User: A tyrosine on a strand, with a second on a helix, marks this site on the archaeal DNA-directed RNA polymerase subunit Rpo5.

The target is: MAENPDITHVLVPEHQKISDKEKEELLKKYGLTGQELPKINSKDPAISHLALKVGDIVKIKRKSPTAKVSTFYRVVIDE

The starting 85-residue minibinder is: PAEEFVAYLKQYAGDDGEAADKAVETVVVTIKDNMDEDDAAEMATEIAKRLKKISPKLAKKFVGHLLGNVGEDVAEKALKVIKAS

Structure prediction before any mutation:
């Protein structure tokens, strides 16, 4: 069996890298340098396939039970 | 209540390192885990308003953690309160 049926695939929110332009706009909107965001490890299973580098920002979309989409942001780090 | 969270965070007002980051994360995660979006928004705005008066840097860290753990909608509400004052 190549896949584990109890994996959290269904529970893992969508993660995507935002562009450098989008990153600049986000940081300017909130007046942040990026160090204020929660960190996510580049090796985290949710993003390891994205080949991210330190300082990239990940946009996370999570669908609530009521079908509302919530958007979150985190900054990539290495351990 | 908001004052208790602010009193806890006030201990880190001069700290911009890992300890302050973890303290803010603890408060934000507590809000996320124990409140619906409406209650979280109310709590977040009350905390942000008070934090700005203590340490603008800590207030920004709080908003950043809202963005990463609670959601953009709540983070925007807290930002508006910080900008309005």
């Amino acid at each position: 069996m190549a896949e584990n049926p109890d994996i959290t695939h269904v529970l893992v929110p969508e993660h995507q890298k935002i562009s450098d332009k989008e990153k600049e706009e986000l940081l300017k909107k909130y007046g942040l340098t990026g160090q204020e965001l929660p960190k996510i490890n580049s090796k985290d299973p949710a993003i390891s396939h994205l080949a991210l580098k330190v300082g990239d920002i990940v946009k996370i979309k999570r669908k609530s039970p009521t079908a509302k989409v919530s958007t979150f942001y985190r900054v990539v780090i290495d351990e | 209540p908001a004052e208790e969270f602010v009193a806890y965070l006030k201990q880190y007002a001069g700290d911009d390192g890992e300890a302050a980051d973890k303290a803010v994360e603890t408060v934000v995660v507590t809000i996320k885990d124990n409140m619906d979006e409406d209650d979280a928004a109310e709590m977040a705005t009350e905390i942000a308003k008070r934090l700005k008066k203590i340490s603008p840097k800590l207030a920004k860290k709080f908003v950043g953690h809202l963005l990463g753990n609670v959601g953009e909608d709540v983070a925007e509400k807290a930002l508006k309160v910080i900008k309005a004052s």

How do they meet?

Reply: Mainly through binder helices 4 and 5. Binder Leu67 rests against target Tyr30, Leu37 and Tyr73, while the binder's backbone hydrogen-bonds to target Thr71, Tyr73 and Arg74. All structures and outcomes here are computed, not measured. Each candidate alters the parent sequence, meaning the best design so far.

User: How would you describe the impact of Gly68→Leu and Lys83→Tyr on binding?

Reply: Negative, by prediction. In helix 4, Gly68's backbone hydrogen bond to target Arg74 gives way to leucine packing against target Pro38, Tyr73 and Arg74. Binder Tyr83 engages target Tyr30, but the binder shifts and its Leu67 leaves target Leu37.

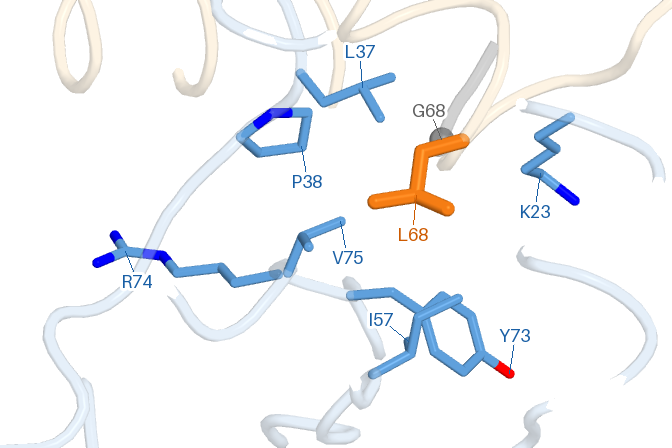
Gly68→Leu, with the old binder overlaid on the new pose, shows the old residue gray, the new orange, and target residues including Pro38, Tyr73 and Arg74 blue. Here and below, any dashes link polar atoms that lie close in one sampled model; the text goes by what most predictions agree on, which may be fewer bonds.

User: What do Gly68→Val and Val70→Tyr do to binding strength?

Reply: Predicted strength decreases. Val68 meets target Glu36, Leu37 and Pro38 without glycine's hydrogen bond, and Tyr70 only grazes the target. The binder shifts again, suggesting that position 68 has little room for a side chain.

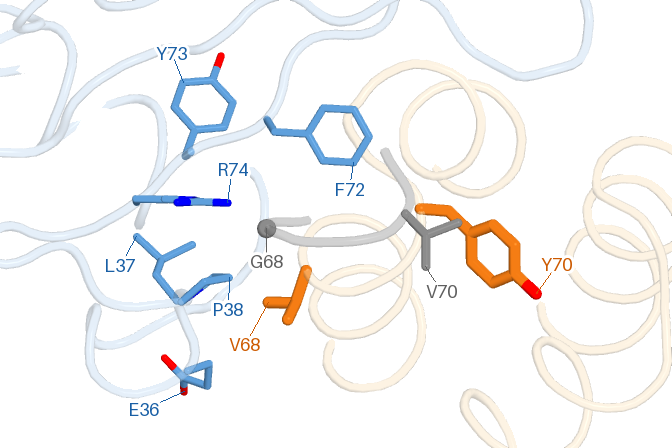
Gly68→Val and Val70→Tyr appear with target Leu37, Pro38, Phe72 and Arg74.

User: Would Asn69→Tyr and Val70→Ala tighten or loosen the grip?

Reply: Tighten it, in the model, so this becomes the parent sequence. Position 69 in helix 4 trades a hydrogen bond to target Arg74 for ring packing against that arginine and Pro38. Position 70 still just brushes target Phe72, and binder His65 gains a hydrogen bond to target Glu36's backbone. Neither swap can be credited alone.

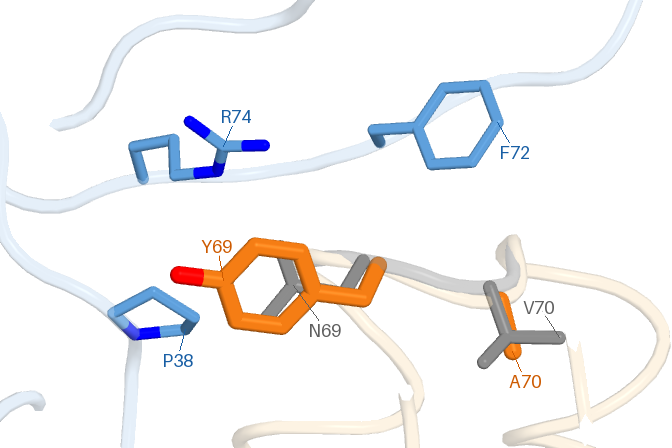
Asn69→Tyr and Val70→Ala appear with target Pro38, Phe72 and Arg74.

User: What is the net effect of Tyr69→Arg and Glu76→Gln?

Reply: No net effect is predicted, so the parent sequence stays. Arg69 keeps contact with target Pro38 but brings positive charge near target Arg74. Gln76 still touches target Lys29, without glutamate's salt bridge, which appears dispensable.

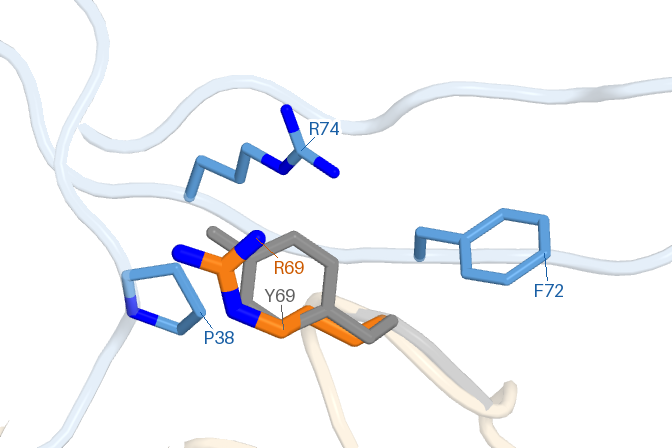
Tyr69→Arg is shown beside target Pro38, Phe72 and Arg74.

User: Weaker or stronger: the binder with Gly64→Ile and His65→Arg?

Reply: Weaker, as modelled. Ile64 presses against target Leu32, Glu36 and Leu37, which glycine only skims, while Arg65 keeps histidine's contacts. Binder Lys60 and Leu67 lose target Leu32 and Leu37 respectively, so the added bulk may hold helix 4 off these hydrophobic residues.

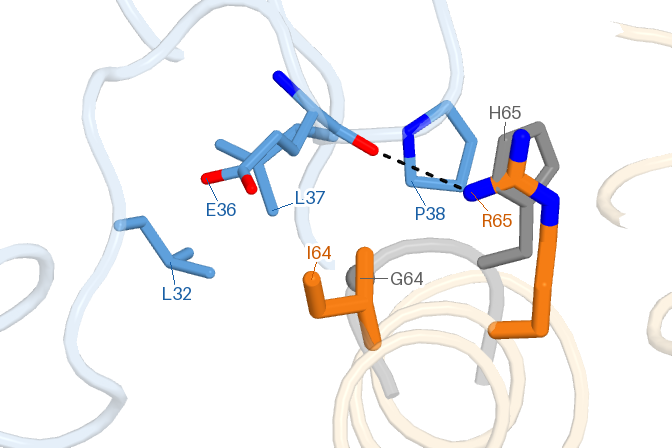
Gly64→Ile and His65→Arg appear with target Leu32, Glu36, Leu37 and Pro38.

User: How would you describe the impact of Leu67→Val and Glu72→Ile?

Reply: Strongly negative, by prediction. Both positions keep their partners and backbone bonds, though binder Lys60 loses target Leu32 and binder Ala75 loses target Tyr30. Shorter valine may fill the space by the target tyrosines poorly, and both new residues are beta-branched, which helices tend to disfavor.

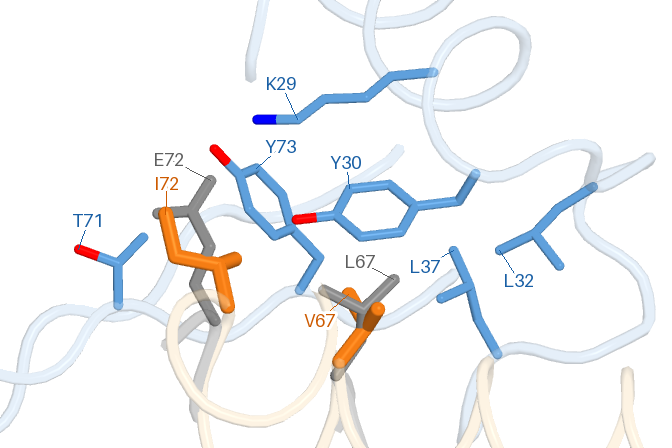
Leu67→Val and Glu72→Ile appear with target Tyr30, Leu37, Thr71 and Tyr73.

User: What do Thr45→Ser and Leu79→His do to binding strength?

Reply: Predicted strength increases, and both swaps carry forward. In helix 5, Leu79 simply lies against target Lys29 and Tyr30, whereas histidine keeps the tyrosine contact and hydrogen-bonds to the lysine's backbone. That bond may help, although Ser45, off the interface in helix 3, could also contribute.

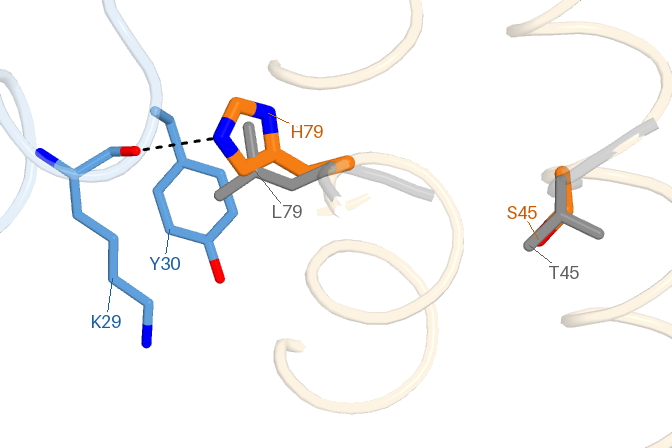
Leu79→His and Thr45→Ser are shown with target Lys29 and Tyr30.

User: Would Ala20→Val and Glu46→Val tighten or loosen the grip?

Reply: Neither, in the model. These positions in helices 2 and 3 make no lasting target contact before or after.

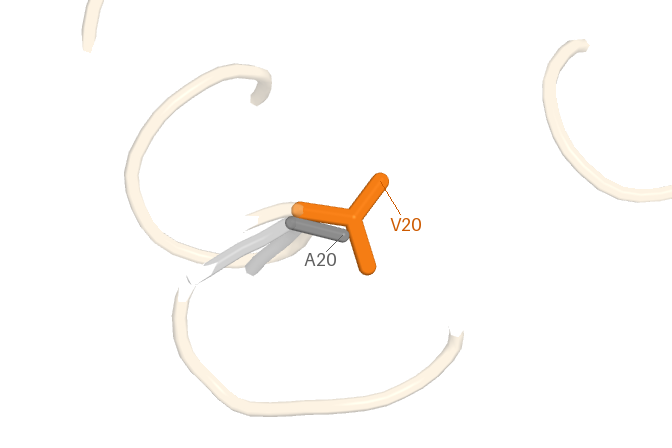
Ala20→Val is shown with no target residue close enough to draw.

User: What is the net effect of Glu72→Val and Ala75→Ser?

Reply: A net loss in predicted binding. In helix 5, Val72 keeps the backbone bond to target Thr71, and Ser75, like alanine, hardly reaches target Tyr30. Binder Leu67 loses its packing with target Tyr73, but the contacts offer no firm explanation.

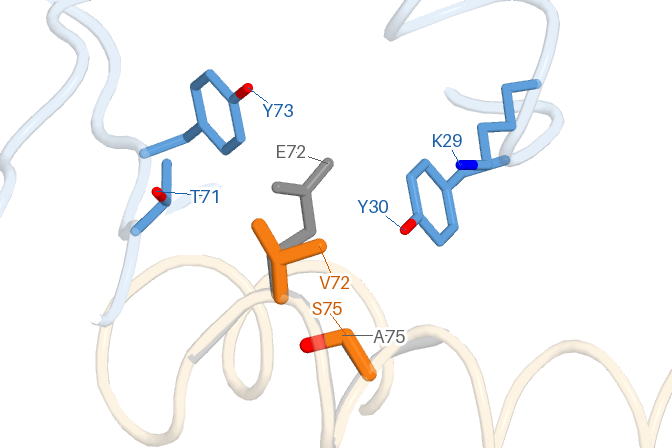
Glu72→Val and Ala75→Ser appear with target Tyr30, Thr71 and Tyr73.

User: Weaker or stronger: the candidate with Lys60→Arg and Val63→Leu?

Reply: Neither, as modelled. Arg60 drops lysine's hydrogen bond to target Gly31 but stays against target Leu32, and Leu63 touches target Tyr30 as valine does. Both helix 4 swaps preserve the side chain's character.

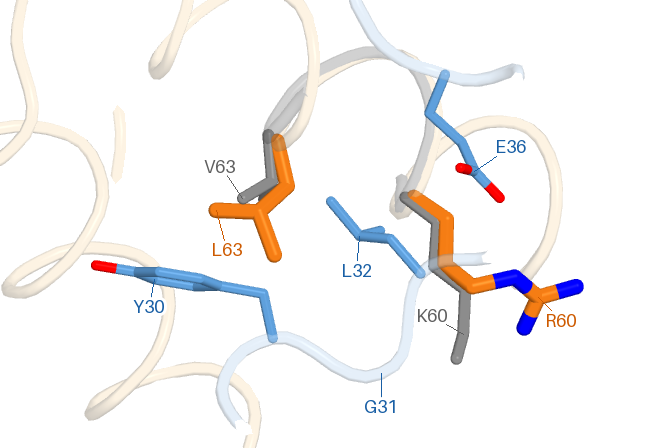
Lys60→Arg and Val63→Leu appear with target Tyr30, Gly31 and Leu32.

User: How would you describe the impact of Tyr69→Glu and His79→Ala?

Reply: Negative, by prediction. Glu69 forms a salt bridge with target Arg74 in place of ring packing. Ala79 still touches target Tyr30 but cannot make histidine's bond to target Lys29, and binder His65 loses its bond to target Glu36. The new charge pair apparently fails to compensate.

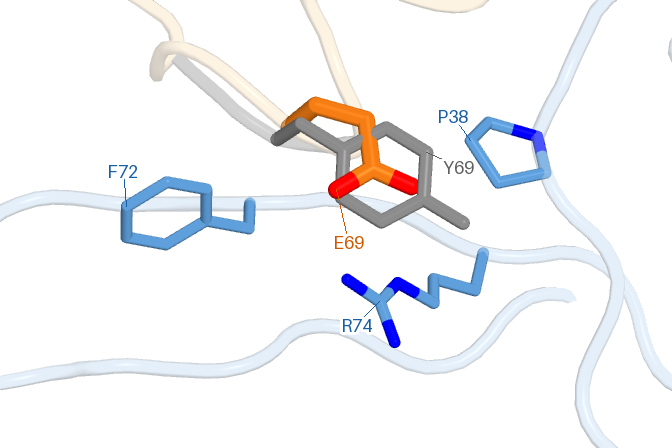
Tyr69→Glu is shown beside target Pro38, Phe72 and Arg74.

User: What do Tyr69→His and Ala70→Leu do to binding strength?

Reply: Predicted strength is essentially unaffected. His69 only grazes target Pro38 and Arg74, and Leu70 remains at the fringe of target Phe72. Tyrosine's closer packing therefore seems unnecessary in this candidate.

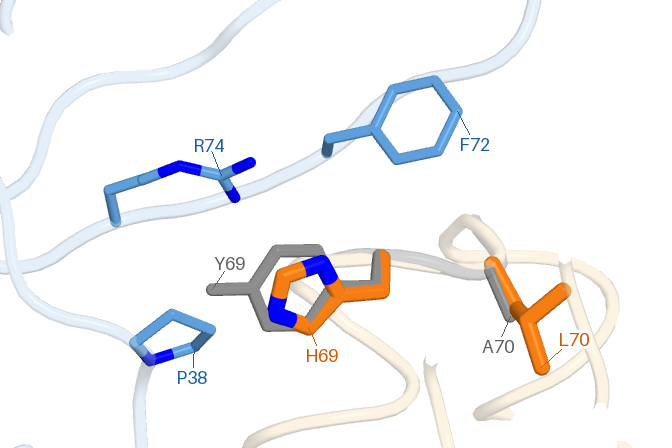
Tyr69→His and Ala70→Leu appear with target Pro38, Phe72 and Arg74.

User: Would His65→Arg and Asp73→Tyr tighten or loosen the grip?

Reply: Neither, in the model. Arg65 adds a backbone bond to target Glu36 but approaches the like charge of target Lys39, which loses its salt bridge with binder Asp21. Binder Tyr73 gives up aspartate's bridge to target Lys68. Gains and losses may cancel.

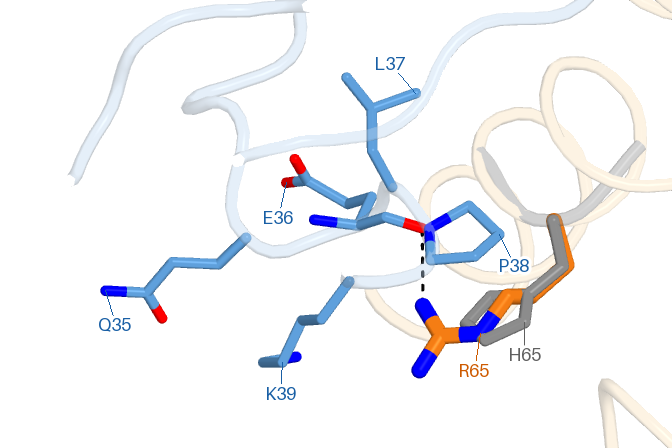
His65→Arg is shown beside target Glu36, Pro38 and Lys39.

User: What is the net effect of Tyr69→Phe and Glu76→Gln?

Reply: No net effect is predicted. Phe69 keeps target Pro38 but not Arg74, and Gln76 loses the salt bridge to target Lys29. Binder Glu72 pairs with that lysine instead, possibly making up the difference.

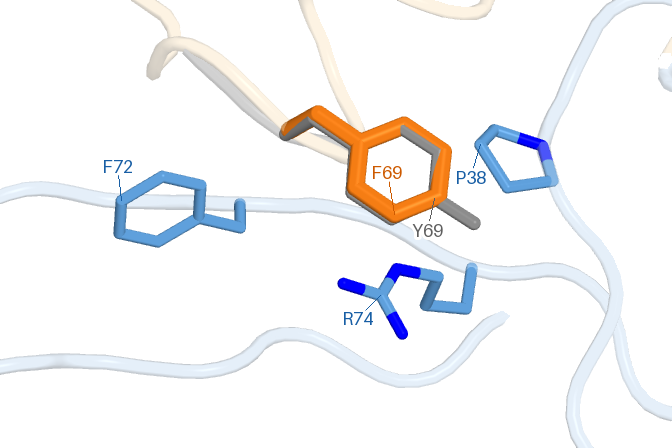
Tyr69→Phe is shown beside target Pro38, Phe72 and Arg74.

User: Weaker or stronger: the binder with Gly14→Asp and Ala59→Met?

Reply: Stronger, as modelled, and both join the parent sequence. Neither position 14, in a loop, nor 59, in helix 4, steadily touches the target before or after. Binder Glu72 gains a hydrogen bond to target Tyr73, so the benefit may be indirect.

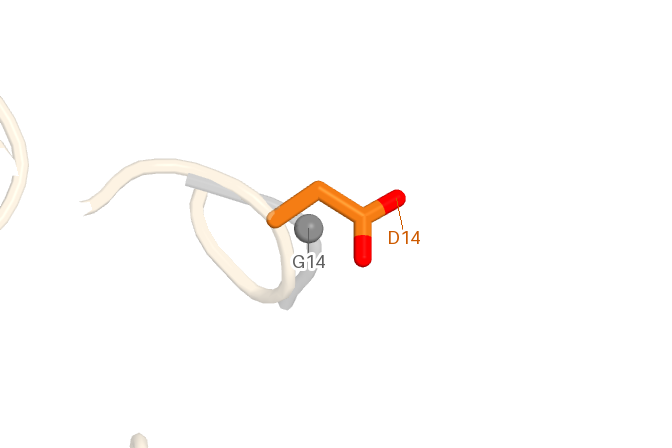
Gly14→Asp is shown with no target residue close enough to draw.

User: How would you describe the impact of Asp36→Ser and Glu72→Val?

Reply: Negligible, by prediction. Binder position 36 sits in a loop off the interface. Val72 loses the hydrogen bond to target Tyr73 but keeps its packing and its backbone bond to target Thr71, which needs no particular side chain.

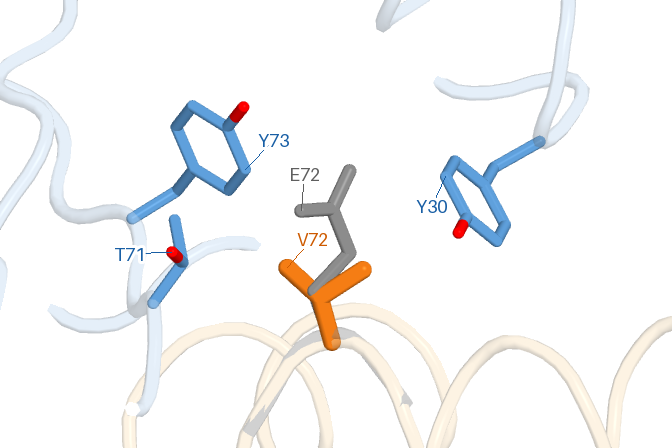
Glu72→Val is shown beside target Tyr30, Thr71 and Tyr73.

User: What do Lys32→Arg and Glu72→Val do to binding strength?

Reply: Predicted strength is about unchanged. Binder position 32, in helix 2, has no stable target partner either way. Binder Leu67 loses packing with target Tyr73, as in every Val72 candidate, so that loss alone hardly explains the earlier decline alongside Ser75.

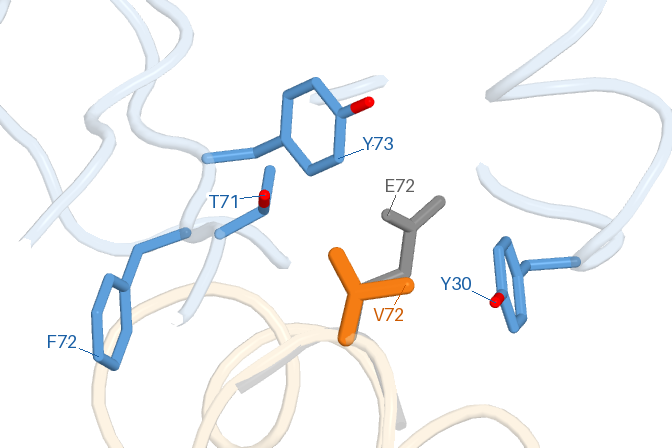
Glu72→Val appears with target Tyr30, Thr71, Phe72 and Tyr73.

User: Would Ala20→Val and Ala44→Ser tighten or loosen the grip?

Reply: Neither, in the model. Both positions, in helices 2 and 3, stay off the interface. Binder Lys61 comes near target Lys39, with no evident cost from the like charges.

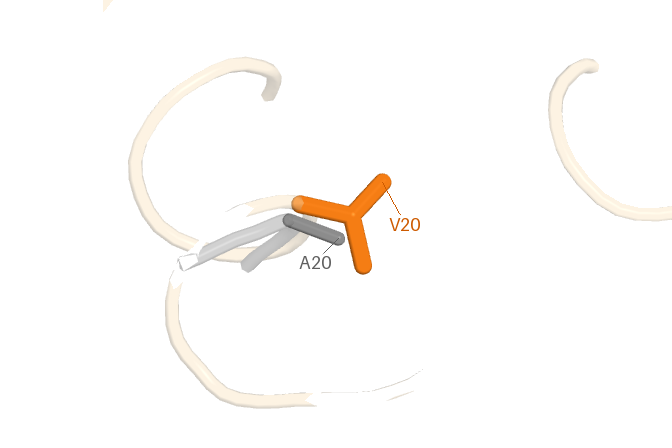
Ala20→Val appears with no target residue within drawing range.

User: What is the net effect of Lys60→Ile and Leu67→Glu?

Reply: A large net loss in predicted binding. The binder can no longer be placed reliably, so its new contacts are unknown. Glutamate would put a charge where leucine nestles among target Tyr30, Leu37 and Tyr73, and isoleucine cannot make lysine's bond to target Gly31. Since Arg60 loses that bond harmlessly, Glu67 is the likelier cause, though it is not isolated.

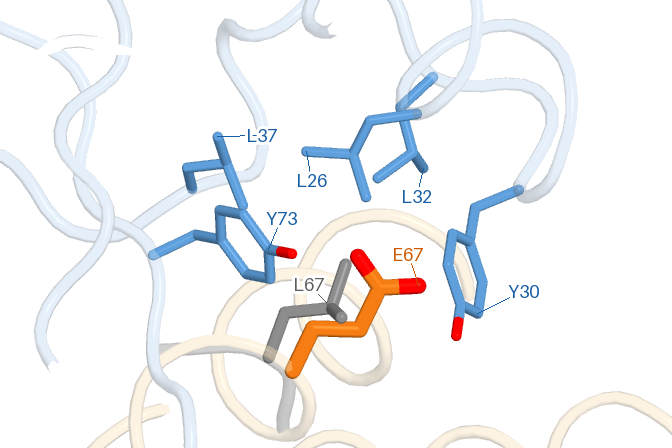
Leu67→Glu is overlaid on the earlier design's pose, beside target Tyr30, Leu32, Leu37 and Tyr73.

User: Which design comes out best overall?

Reply: The one carrying Gly14→Asp, Thr45→Ser, Ala59→Met, Asn69→Tyr, Val70→Ala and Leu79→His. Its predicted binding is far better than the starting design's, and its interface is modelled with confidence.

Its sequence is: PAEEFVAYLKQYADDDGEAADKAVETVVVTIKDNMDEDDAAEMASEIAKRLKKISPKLMKKFVGHLLGYAGEDVAEKAHKVIKAS

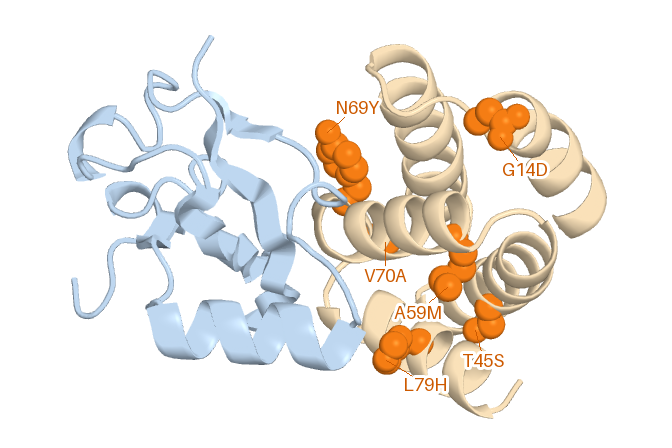
The final complex shows the target pale blue, the binder pale orange, and side chains that differ from the start as orange spheres.

User: What does this target want from a binder?

Reply: The predictions favor leucine at binder position 67, set among target Tyr30, Leu37 and Tyr73, with backbone bonds from binder positions 67, 68 and 72 to the target strand. They favor glycine at 64 and 68, where helix 4 seems to need a close approach. At 79 they favor histidine, which both touches target Tyr30 and bonds to the target backbone. Binder Tyr69 suits target Pro38 and Arg74, though candidates with phenylalanine, histidine or arginine fare similarly.

The salt bridges from binder positions 21, 73 and 76 look negotiable, and residues off the interface may still matter. The predictions argue against bulk at 64 or 68, a shorter or charged side chain at 67, and glutamate at 69 combined with alanine at 79. Because the swaps all come in pairs, each single-position preference remains an inference.